# Mutating a minibinder against a Flavobacteriales DUF4920 protein

The surface covered by this binder belongs to a DUF4920 domain-containing protein from Flavobacteriales. It consists of strands and neighboring loops in which aromatic side chains sit among lysines and acidic residues. The 79-residue minibinder meets it with two helices and the proline-rich loop between them.

Target sequence: MKRIIFSLSVLALISCKDVSKEPSQENTQDAKDMAIASETKYASFGEKIDEENVISASEMKAKFDAMSVGDTLDVKFKSTVDKVCKEKGCWMKLKLADSLTSFVKFKDYKFFVPLDAENKETIVEGKAYITETPVEELKHYAQDAGKTEEEIAAITEPKKEYAFMATGVLMEKPTKQ

Starting binder: DLLFLKILRLYKRIIRKIERIIRRLERKKQKLIKKTGHKHPPPPKEEKKILKLADQVFRQERLKRIVQAIFAIIDWIFN

Predicted structure:
Amino acid sequence: MKRIIFSLSVLALISCKDVSKEPSQENTQDAKDMAIASETKYASFGEKIDEENVISASEMKAKFDAMSVGDTLDVKFKSTVDKVCKEKGCWMKLKLADSLTSFVKFKDYKFFVPLDAENKETIVEGKAYITETPVEELKHYAQDAGKTEEEIAAITEPKKEYAFMATGVLMEKPTKQ
Amino acid sequence: DLLFLKILRLYKRIIRKIERIIRRLERKKQKLIKKTGHKHPPPPKEEKKILKLADQVFRQERLKRIVQAIFAIIDWIFN
């Protein structure tokens, strides 16, 4: 019968790339307008986010400076990518100041960023937190890296890092021809 | 009618199996992520293991979506 043949054709079409986009729901006109603007300037990775309530890199640094180990902050900030994982884009570093970066991981490794991300304007949404690596662990890492006994002995203080667990990313699209 | 109920039961069994596999893979992945601790960046060997598990989860989630889409068409045909 005609309907059975039609159904088989429809099944073939459904197995295409569009499956990843079809289930999404658009709720409000303002969210739709912002998503459209975001798609024209930024590529989106992970959960969809907007450009509202985005703080600067310097404001993010000020918030990190006020945080202690154990604190978390839900935040959205804009920065420039300093470094990206060359394997699969599974982490990146975002500039906070001239010599200071935030180490950005993606929640549960559920999404990645492009390998050509360096120097791109980027907005991340997620949780800011402070990590601290104890001296004993730092010495073990140094031993594993083949550092000298003098270099290992020089490790006397814990290492604090400004970390970020991103659930969504907007990244500047390529400008190439 | 009875055919659709059999298909629905099979669908639910398949979805539950996929979800169980995803939970198992996610637990393994989280255990490895925890082991890398505060290393920034993670050591390459451990990172590759985590990425392999992430890829397995991605494939299972895609399979779940495909099964859901197929059943949605079957449901539309019968009802």

All structures and binding outcomes here come from prediction, not experiment. Each step mutates the incumbent, the best design so far, and is judged against it.

## Step 1: E26K and K29A

In the binder's first helix, E26 forms a salt bridge with target K110, and K29 hydrogen-bonds to the backbone of target D108. Predicted affinity after E26K and K29A is reduced. The variant has no reliable docked position. Reversing a charge beside K110 and deleting a hydrogen-bond donor could each hurt, but their effects cannot be separated.

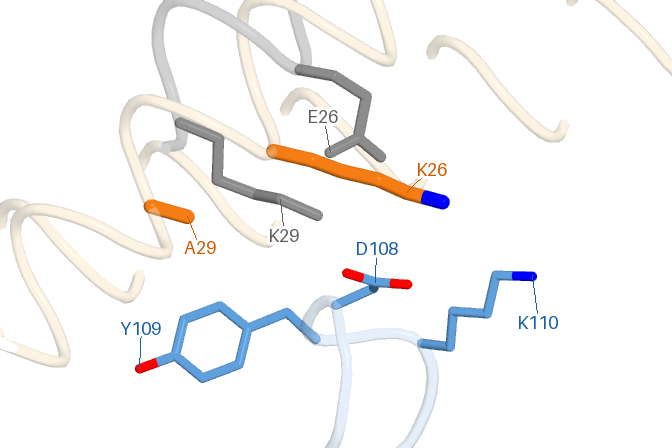
E26K and K29A near target D108, Y109 and K110, with old side chains gray, new ones orange and target residues blue. The close-ups each come from a single predicted structure, whose polar contacts are dashed; the description keeps to bonds found in a majority of the models.

## Step 2: L51E

L51, in the binder's second helix, rests against target K88, C90 and Y109. After L51E, the binder is predicted to hold on more loosely than the incumbent. No dependable complex emerges, probably because a carboxylate is costly to bury where leucine offered a nonpolar surface.

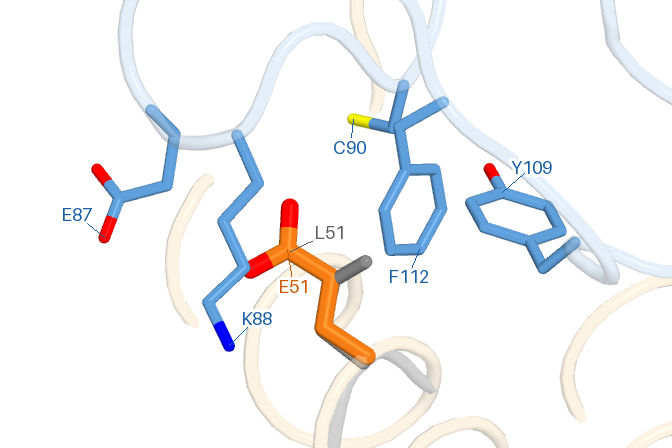
L51E laid onto the earlier pose, with target E87, K88, C90, Y109 and F112.

## Step 3: K39R

Binder loop residue K39 only grazes target Y141. With K39R, the design is predicted to rank above the incumbent, and the mutation is kept. Arginine now lies against Y141, plausibly because its flat guanidinium group suits an aromatic ring better than lysine's small tip does.

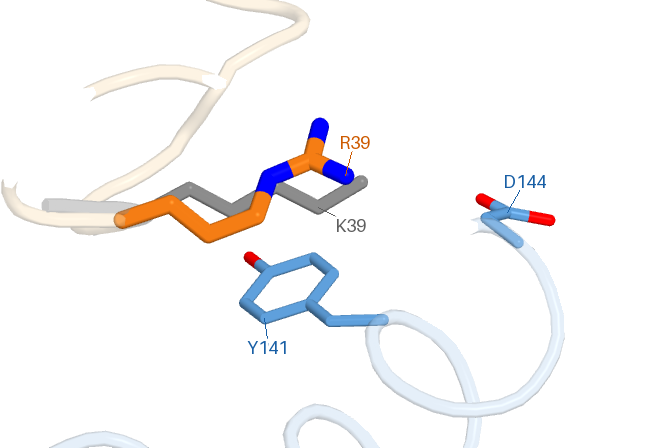
K39R with target Y141 and D144.

## Step 4: A69E

A69, farther along the second helix, brushes target I14. A69E is an affinity-neutral change in the model, so the incumbent stays. The glutamate finds no lasting partner, and binder W76 loses its contacts with target R3 and F6, which suggests that these contribute little.

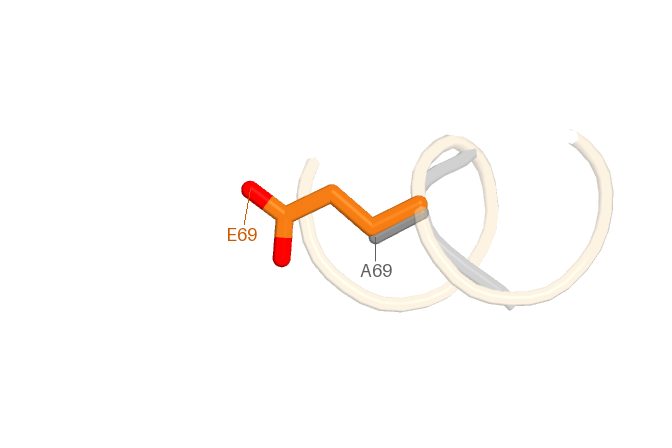
A69E, with the old binder laid onto the new pose and no target residue close enough to draw.

## Step 5: L51K

In the incumbent, binder L51 touches target K88, C90, Y109 and F112. Predicted affinity after L51K is sharply reduced, and the binder cannot be placed with confidence. Since both charges fare poorly here, the site probably needs a nonpolar side chain.

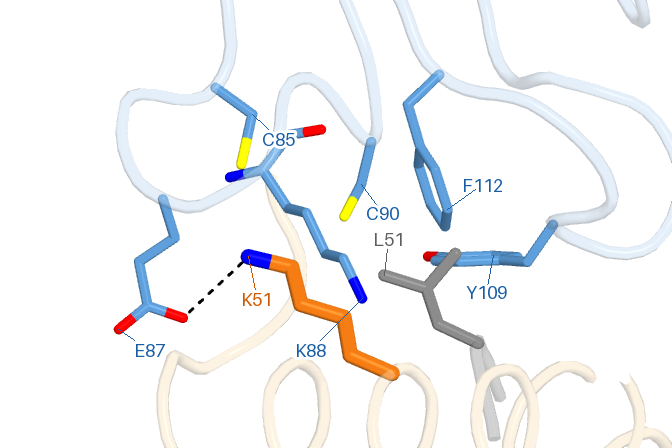
L51K with target C85, E87, K88, C90, Y109 and F112.

## Step 6: D55H and I66L

In the second helix, D55 has no persistent target contact and I66 just reaches target I14. After D55H and I66L, the modelled grip is looser than the incumbent's. Neither new residue engages the target, the binder shifts, and its W76 leaves target K2 and R3. These contacts give no clear explanation, and neither mutation can be singled out.

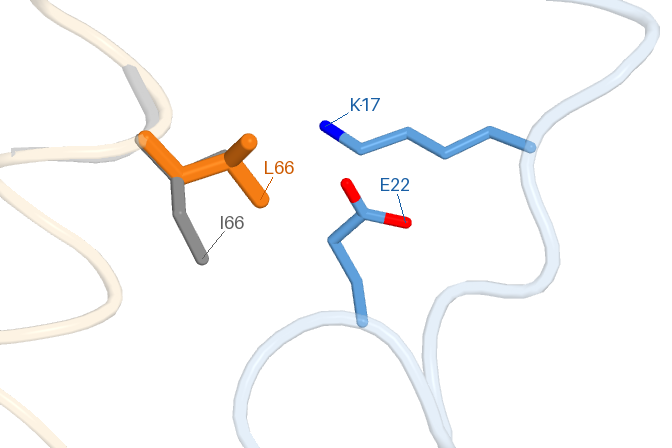
I66L, with the old binder laid onto the new pose, near target K17 and E22.

## Step 7: I33L

I33, in the binder's first helix, leans on target Y109. With I33L, the design is predicted to rank far below the incumbent. No credible binding position remains. Leucine has the same size and much the same hydrophobicity, so the fit likely depends on isoleucine's branch close to the backbone.

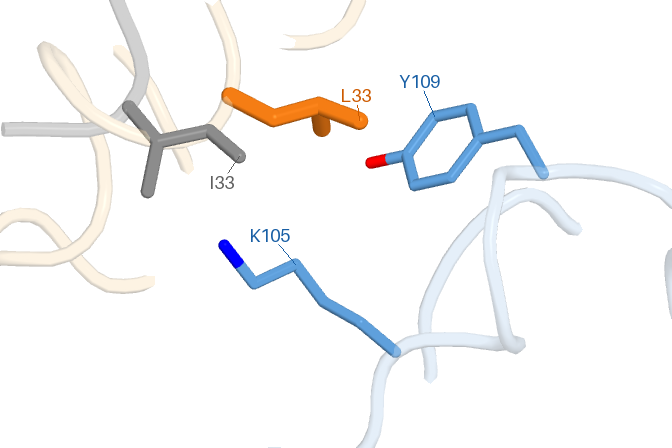
I33L with target K105 and Y109.

## Step 8: H40Y and F58M

Binder loop residue H40 touches target F103 and E161 and hydrogen-bonds to the latter, while F58 in the second helix has no stable contact in this incumbent. Together, H40Y and F58M are strongly affinity-reducing in the prediction. The docking becomes uncertain. Tyrosine may be too bulky for the histidine's place, although F58M could share the blame.

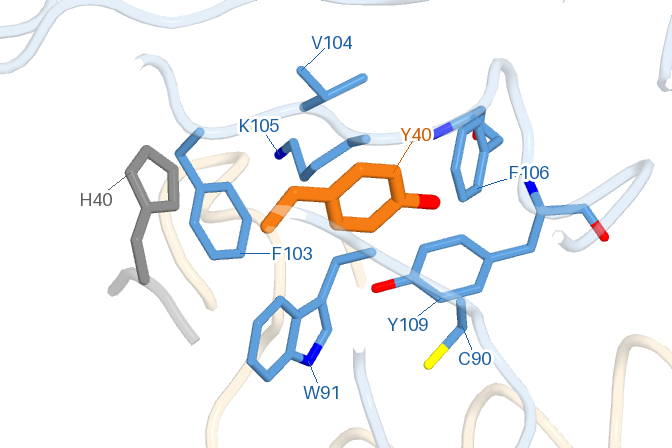
H40Y laid onto the earlier pose, with target C90, W91, F103, V104, K105, F106 and Y109.

## Step 9: I77Q

Near the binder's C terminus, I77 makes a backbone hydrogen bond with target R3. Computed affinity after I77Q is essentially unchanged, and the incumbent stands. That bond disappears, as do binder W76's contacts with target K2 and R3, so this end again looks peripheral.

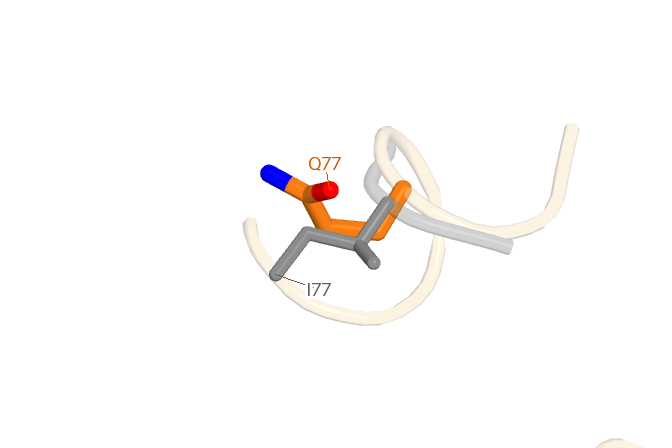
I77Q, with the old binder laid onto the new pose and no target residue within drawing range.

## Step 10: E61M

E61, in the second helix, forms a salt bridge with target K110. After E61M, the binder is expected to hold on less tightly than the incumbent. Methionine makes no steady contact, and the binder moves, also breaking its E26 bridge to K110. Binder R39 gains a hydrogen bond to target Y141, and binder H40 reaches target K105 and T131, but these gains apparently do not offset the lost charge pairing.

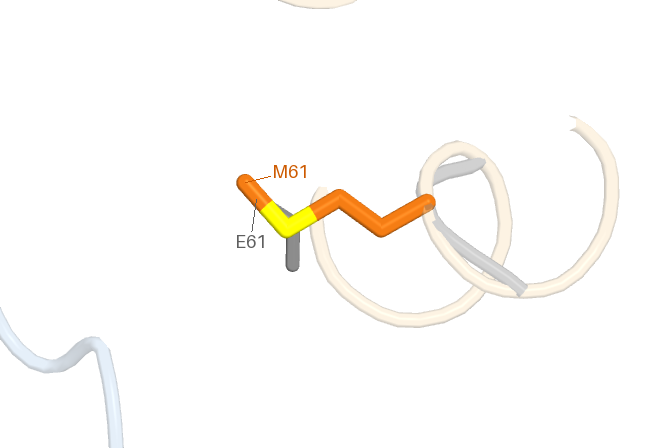
E61M, with the old binder laid onto the new pose and no target residue near enough to show.

## Step 11: G37A and H40N

In the binder loop, G37 skims target K105, while H40 sits against target F103 and bonds to E161. With G37A and H40N, the design is predicted to outrank the incumbent, and both are carried forward.

A37 makes a backbone hydrogen bond with K105. N40 keeps the F103 contact and hydrogen-bonds to both K105 and E161. As the pose adjusts, binder I33 reaches target D108 and binder H38 bonds to target Y141, while the E26 salt bridge and W76's contacts with target K2 and F6 are lost. Alanine may stiffen the loop, and asparagine's amide can both donate and accept hydrogen bonds, but the credit belongs to the pair.

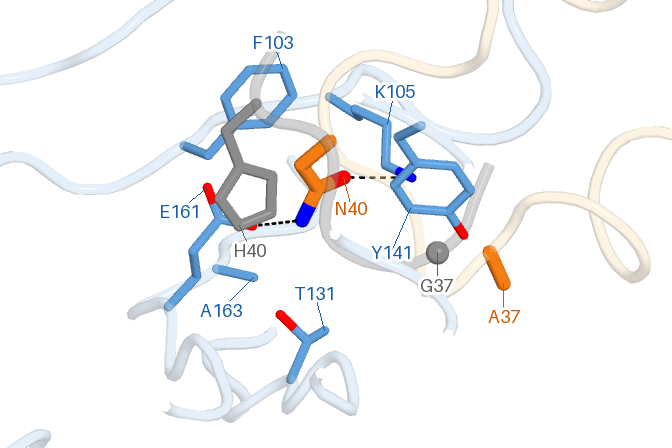
G37A and H40N with target F103, K105, T131, Y141, E161 and A163.

## Step 12: I50Y

I50, in the second helix, sits against target Y109. The model makes I50Y a strongly affinity-reducing change. Tyrosine still touches Y109, but the binder shifts and its L51 loses contact with that ring. The larger side chain probably crowds out its neighbor.

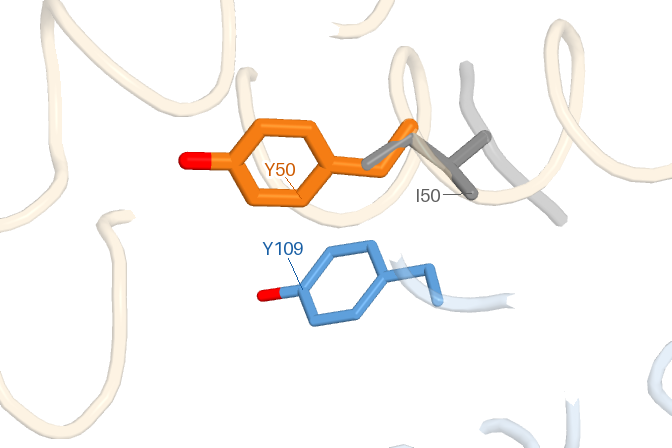
I50Y with target Y109.

## Step 13: K48N

K48, early in the second helix, has a glancing contact with target E87. Predicted affinity after K48N is about the same, so the mutation is not kept. Asparagine finds no regular partner, the pose moves, and binder E47 loses its hydrogen bond to target W91. Neither lost contact seems essential.

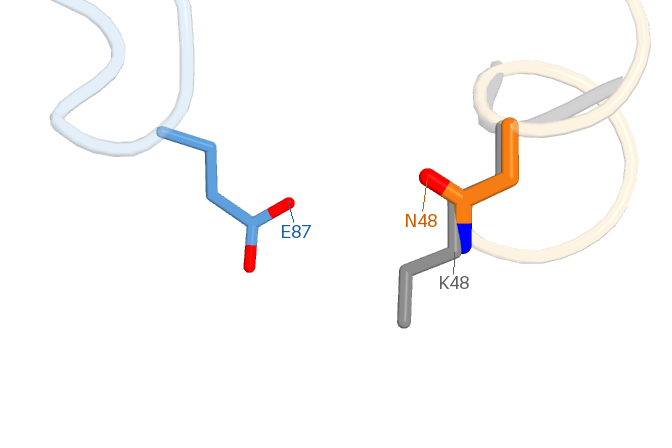
K48N, with the old binder laid onto the new pose, beside target E87.

## Step 14: E47N

Binder E47, in the same helix, touches target C90 and hydrogen-bonds to W91. After E47N, the binder is predicted to hold on more tightly, and this variant becomes the incumbent. Asparagine instead hydrogen-bonds to target Y109, and a shift brings binder P42 against target K105. A shorter, neutral side chain may be easier to accommodate beside these aromatic residues.

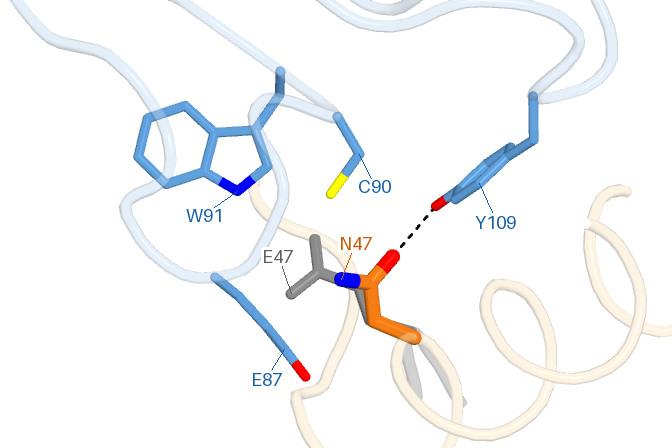
E47N with target E87, C90, W91 and Y109.

## Step 15: L51F and F58E

Binder L51 now contacts target E87, K88, C90, Y109 and F112, and binder F58 lies along target K110. With L51F and F58E, the design is predicted to rank far below the incumbent. F51 keeps leucine's partners except E87, E58 forms no lasting contact, and the binder shifts, bringing its N47 against Y109. Extra bulk at 51 or the missing ring at 58 could be responsible.

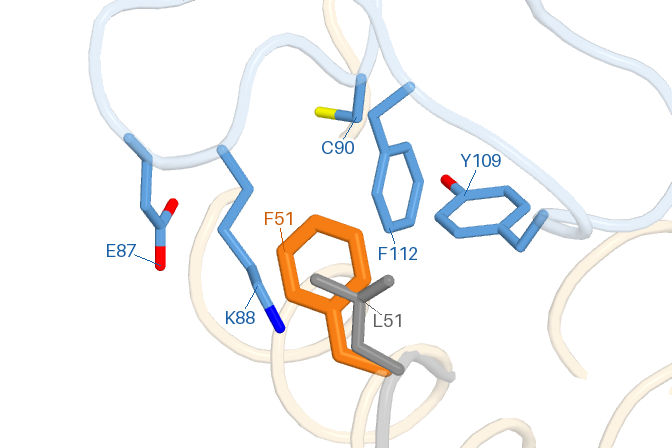
L51F, with the old binder laid onto the new pose, among target E87, K88, C90, Y109 and F112.

## The resulting design

The best design is that of step 14, carrying G37A, K39R, H40N and E47N. It is predicted to bind far better than the start, with a confidently modelled interface.

Final binder: DLLFLKILRLYKRIIRKIERIIRRLERKKQKLIKKTAHRNPPPPKENKKILKLADQVFRQERLKRIVQAIFAIIDWIFN

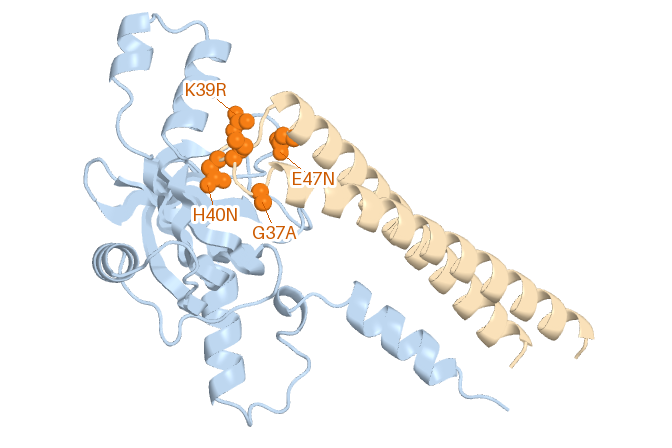
The final complex, with the target pale blue, the binder pale orange and side chains that differ from the start as orange spheres.

## What this target wants

The predictions favor closely fitted aliphatic side chains around target Y109: isoleucine at binder positions 33 and 50, and leucine at 51, which also spans target E87, K88, C90 and F112. They argue against either charge at 51, tyrosine at 50 and even leucine at 33.

Nearby, they favor compact polar groups, with binder N47 bonding to target Y109 and N40, supported only in combination with A37, bonding to target K105. Arginine suits position 39 against target Y141. In the final model, binder P41 covers target W91 and F103, P42 meets target K105, K29 and Q30 bond to target D108, and F58 rests on target K110, though none of these binder residues was tested alone.

Methionine in place of binder E61 is disfavored, whereas the mutations at 48, 69 and 77 make little predicted difference. Contacts with the target's N terminus appear dispensable, so the priority is to preserve the fit around Y109 and the loop's hydrogen bonds to K105.